Engineer: The target is the transcription regulator TrmB N-terminal domain-containing protein from Sulfolobaceae: MNYEINEKSFLLKRFLIVAYALSEADVDAFLRIVNSAEGKDVDSISSDLGISKSRASLILKKLSDAGLIEKQKSPVNKGGRPKFMYSVNKQELRSKLSRKALEVCQDLQGIVSSI

The starting minibinder is: GLDEAVSFIEKLIANAKTPYQIRMLQLLAAVTILGSGASKREKKRGAKRIHEAVMRRLEQLGASEEKLELARSHYRDLMRVIDNQ

Analyst: All structures and outcomes here are computed predictions about the binding interface, not measurements.

Engineer: The first step is M24Y with D77E, written M24→Y + D77→E. Binder M24 rests against target V104, D107, L108 and I111, while binder D77 forms salt bridges with target K13 and R14. Which way would binding move?

Analyst: Downward, most likely, so the starting design remains our reference. No reliable bound arrangement emerges. Tyrosine may be too bulky, but this step cannot separate the swaps.

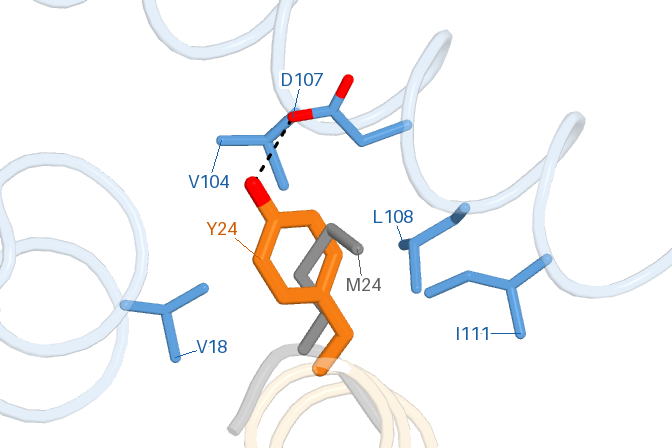
M24→Y is shown with the old side chain gray, the new one orange, and target V104, D107, L108 and I111 blue. Each close-up shows one of several predicted models, with close polar atoms joined by dashes; a bond that most other predictions lack is treated as absent in the text.

Engineer: Binder L34 touches target E7 and F10. I need something at least as good as the reference. Does L34→Y clear that bar?

Analyst: No, it is predicted to fall short. Tyrosine hydrogen-bonds to target E7 but loses F10, suggesting that the nonpolar contact matters more.

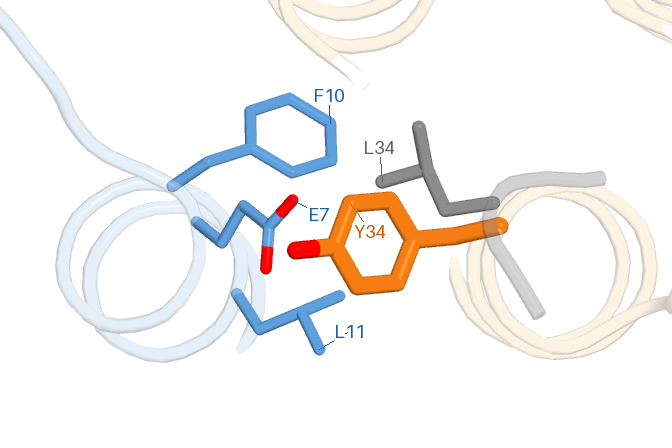
L34→Y is shown with target E7, F10 and L11.

Engineer: Binder V31 grazes target L11, and binder D77 lies against target F10 beside its salt bridges. Would ordering V31→H + D77→A give me a better binder?

Analyst: No, a worse one in the prediction, with no dependable placement. Alanine cannot form salt bridges, which may matter, though histidine could also be responsible.

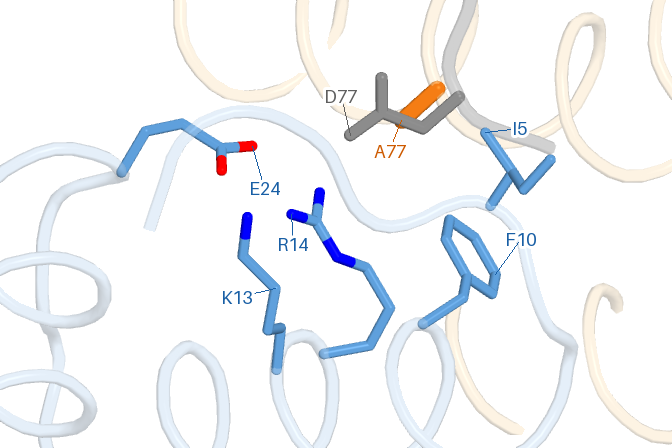
D77→A is shown with target F10, K13 and R14.

Engineer: Tell me whether D77→E alone, at that same salt-bridging position, gains or loses affinity.

Analyst: It gains predicted affinity and becomes the reference. Glutamate keeps target F10, K13 and R14, and remains near the like-charged E24. Its extra reach may improve the bridges' geometry. This also points to tyrosine as the problem in the first step.

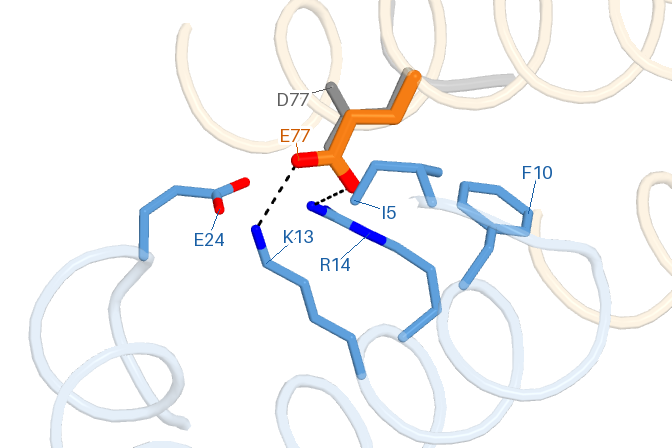
D77→E is shown with target F10, K13, R14 and E24.

Engineer: Binder A30 only brushes target F10 and L11. If the reference acquires A30→Y, where does binding go?

Analyst: Sharply downward, most likely. No convincing complex is predicted, perhaps because there is no room for a ring.

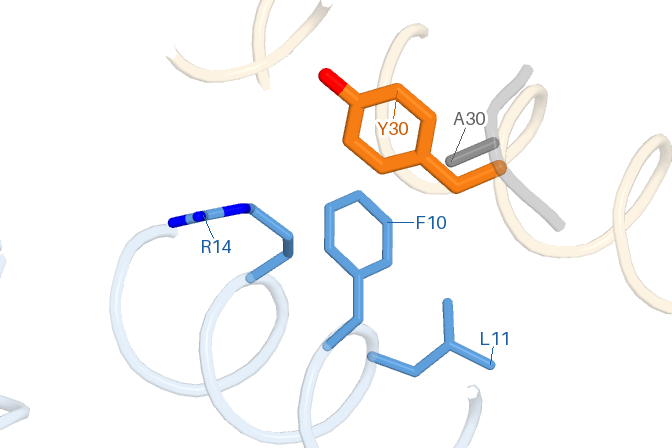
A30→Y is shown with target F10, L11 and R14.

Engineer: Binder E77 touches target F10 and pairs with K13 and R14. Does E77→F at least match the reference?

Analyst: No, it is predicted to fall far short, and its placement is uncertain. An aromatic ring presumably cannot replace an acid beside those positive charges.

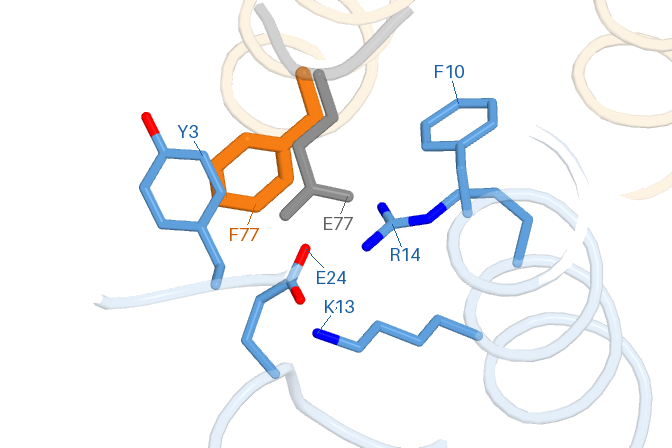
E77→F is shown with target F10, K13 and R14.

Engineer: Binder Y20 leans on target V18 and hydrogen-bonds to D107. Would ordering Y20→L improve on what I have?

Analyst: No, expect a worse binder. Leucine hardly reaches target V18 and has no hydroxyl to offer D107, which probably explains the decline.

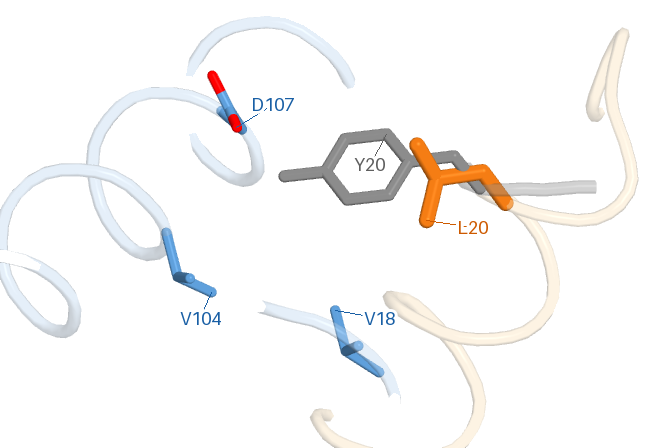
Y20→L is shown with target V18, V104 and D107.

Engineer: In the reference, binder L34 contacts target E7, F10 and L11. Does L34→R gain or lose affinity?

Analyst: It loses a great deal of predicted affinity, with no trustworthy bound structure. Arginine could in principle pair with target E7, but this spot seems to prefer a compact nonpolar side chain.

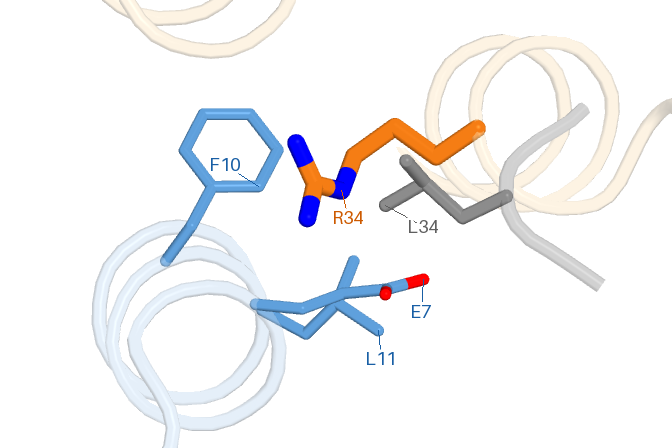
L34→R is shown with target E7, F10 and L11.

Engineer: Suppose the reference acquires M24→I, replacing the methionine against target V104, D107, L108 and I111. Which direction would binding move?

Analyst: Upward, most likely, and the swap is carried forward. Isoleucine keeps the nonpolar partners and drops D107, while binder L28 now meets target L108. A stiffer, branched side chain may fit this hydrophobic patch more neatly.

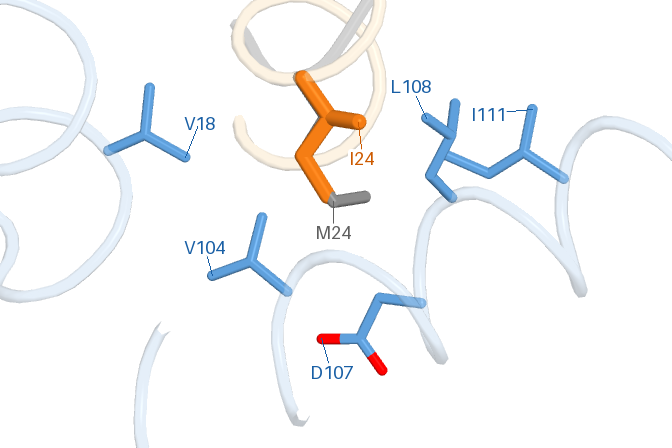
M24→I is shown with target V104, D107, L108 and I111.

Engineer: Binder S73 touches target E24 and hydrogen-bonds to it. Is S73→L at least as good as the reference?

Analyst: No, it is computed to be far worse. Leucine still touches E24 but cannot hydrogen-bond, probably leaving that charge poorly satisfied. Binder I24 also loses target V104.

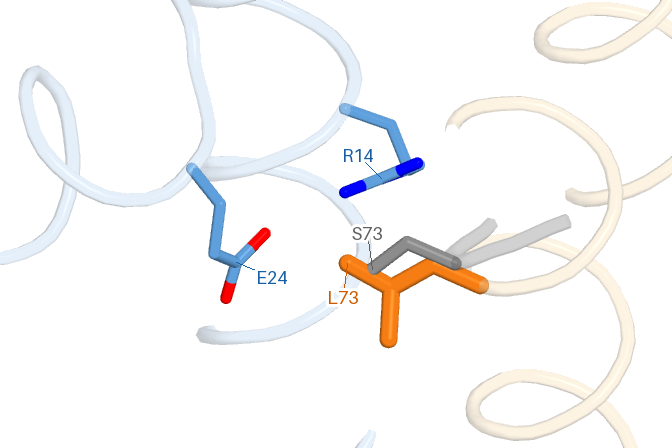
S73→L is shown with target R14 and E24.

Engineer: Binder L28 meets target L108, and binder V81 nestles against target I5, E7 and F10. Would ordering L28→F + V81→R give me a better binder?

Analyst: No, a much worse one is predicted. Phenylalanine keeps L108, but arginine only skims F10, and binder E77 loses its salt bridges. Arginine may disturb that neighborhood, although neither swap is isolated.

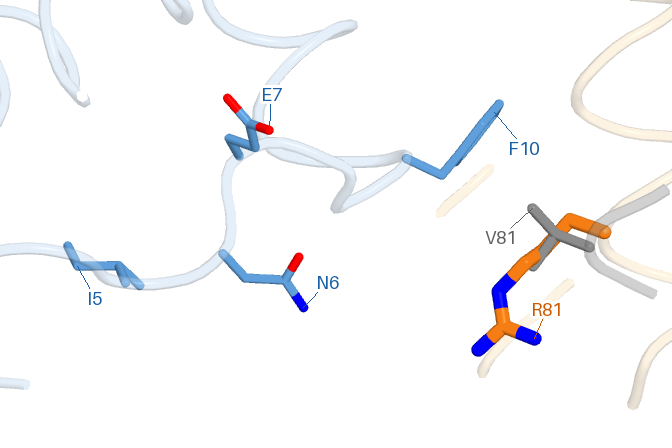
V81→R is shown with target I5, E7 and F10.

Engineer: Tell me whether L28→A, shortening the leucine beside target L108, gains or loses affinity.

Analyst: It gains modelled affinity and joins the reference. Alanine still touches L108, so the contacts don't explain the improvement.

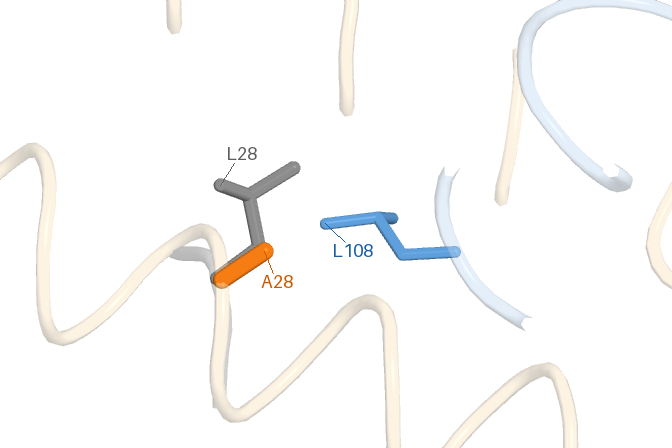
L28→A is shown with target L108.

Engineer: Binder I24 sits among target V104, L108 and I111. Where would I24→K move binding?

Analyst: Far downward, most likely. Lysine forms a salt bridge with target D107 but leaves the hydrophobic patch, and binder Y20 loses its hydrogen bond to D107. The new charge pair apparently cannot repay those losses.

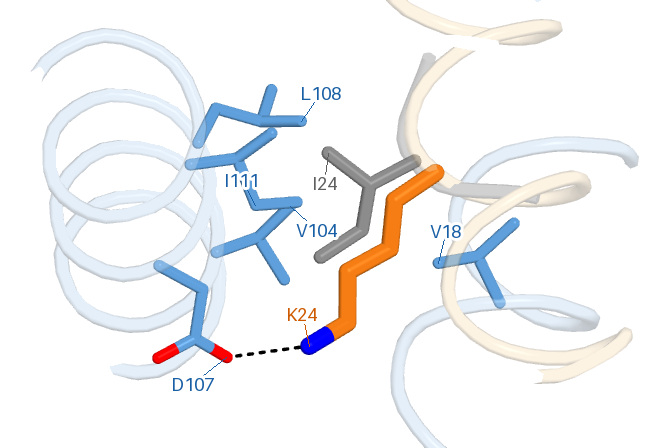
I24→K is shown with target V104, D107, L108 and I111.

Engineer: E77→N replaces the binder's acid beside target F10, K13 and R14. Does it clear the bar set by the reference?

Analyst: No, it falls short in the prediction. Asparagine retains F10 but loses the salt bridges, supporting the idea that negative charge matters here.

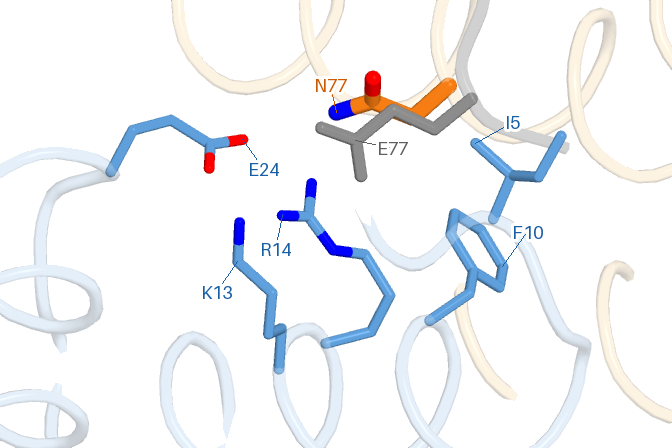
E77→N is shown with target F10, K13 and R14.

Engineer: Binder I22 has no consistent target contact, while binder R23 rests on target V18. Would ordering I22→V + R23→Q get me a better binder?

Analyst: Yes, a better one is predicted, and both swaps are kept. Valine also lacks a consistent contact, and glutamine retains V18. The contacts reveal neither the reason nor which swap helps.

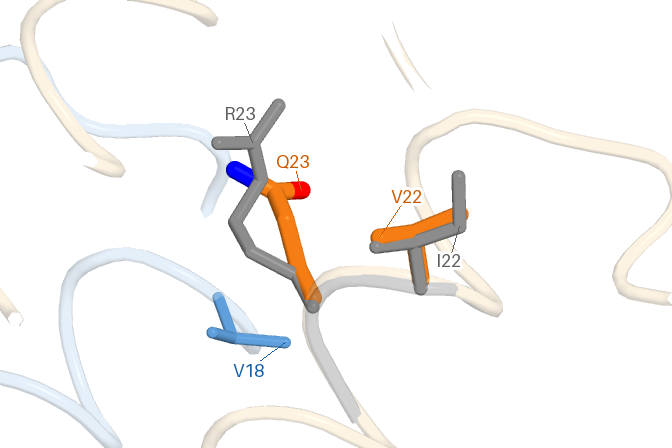
I22→V + R23→Q is shown with target V18.

Engineer: Binder A30 lies against target F10. Does A30→S gain or lose affinity?

Analyst: Neither; predicted affinity is about the same, so the reference keeps alanine. Serine preserves the F10 contact, probably because it is also small.

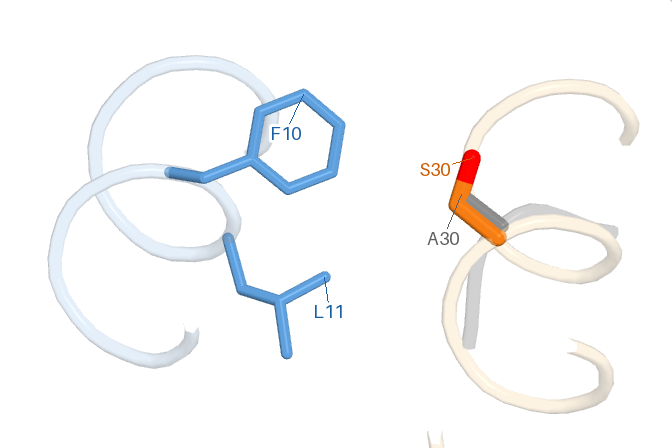
A30→S is shown with target F10 and L11.

Engineer: Which design comes out best overall?

Analyst: The one carrying I22→V + R23→Q + M24→I + L28→A + D77→E, which has a confidently modelled interface and is predicted to be far better than the start: GLDEAVSFIEKLIANAKTPYQVQILQLAAAVTILGSGASKREKKRGAKRIHEAVMRRLEQLGASEEKLELARSHYRELMRVIDNQ

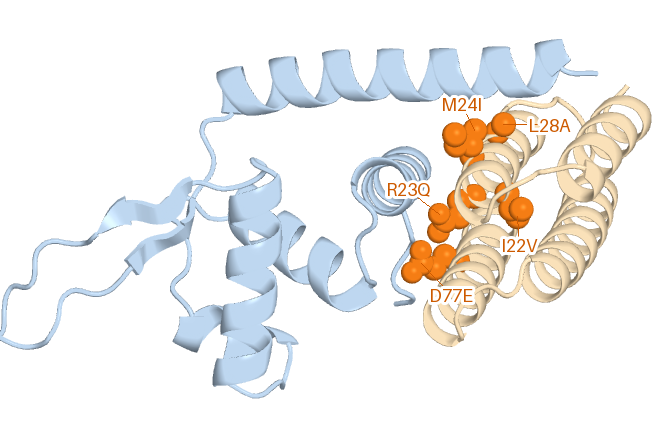
The final complex shows the target in pale blue and the binder in pale orange, with side chains that differ from the start as orange spheres.

Engineer: What does this target want from a binder?

Analyst: The predictions favor compact nonpolar side chains on the binder's second helix: isoleucine at 24 against target V104, L108 and I111, and leucine at 34 against target F10. They also favor small residues nearby, with alanine at binder position 28 and alanine or serine at 30.

Polar partners matter too. Binder Y20 supplies a hydrogen bond to target D107. On the binder's fourth helix, S73 does the same for target E24, and position 77 does best with an acid, preferably glutamate, facing target K13 and R14. Binder V81 covers target I5 and F10, though the evidence for keeping it comes from a paired swap.

The predictions argue against replacing those polar partners with nonpolar residues, neutralizing 77, placing tyrosine at 24, 30 or 34, or putting a positive charge at 24 or 34, even with a target acid close by.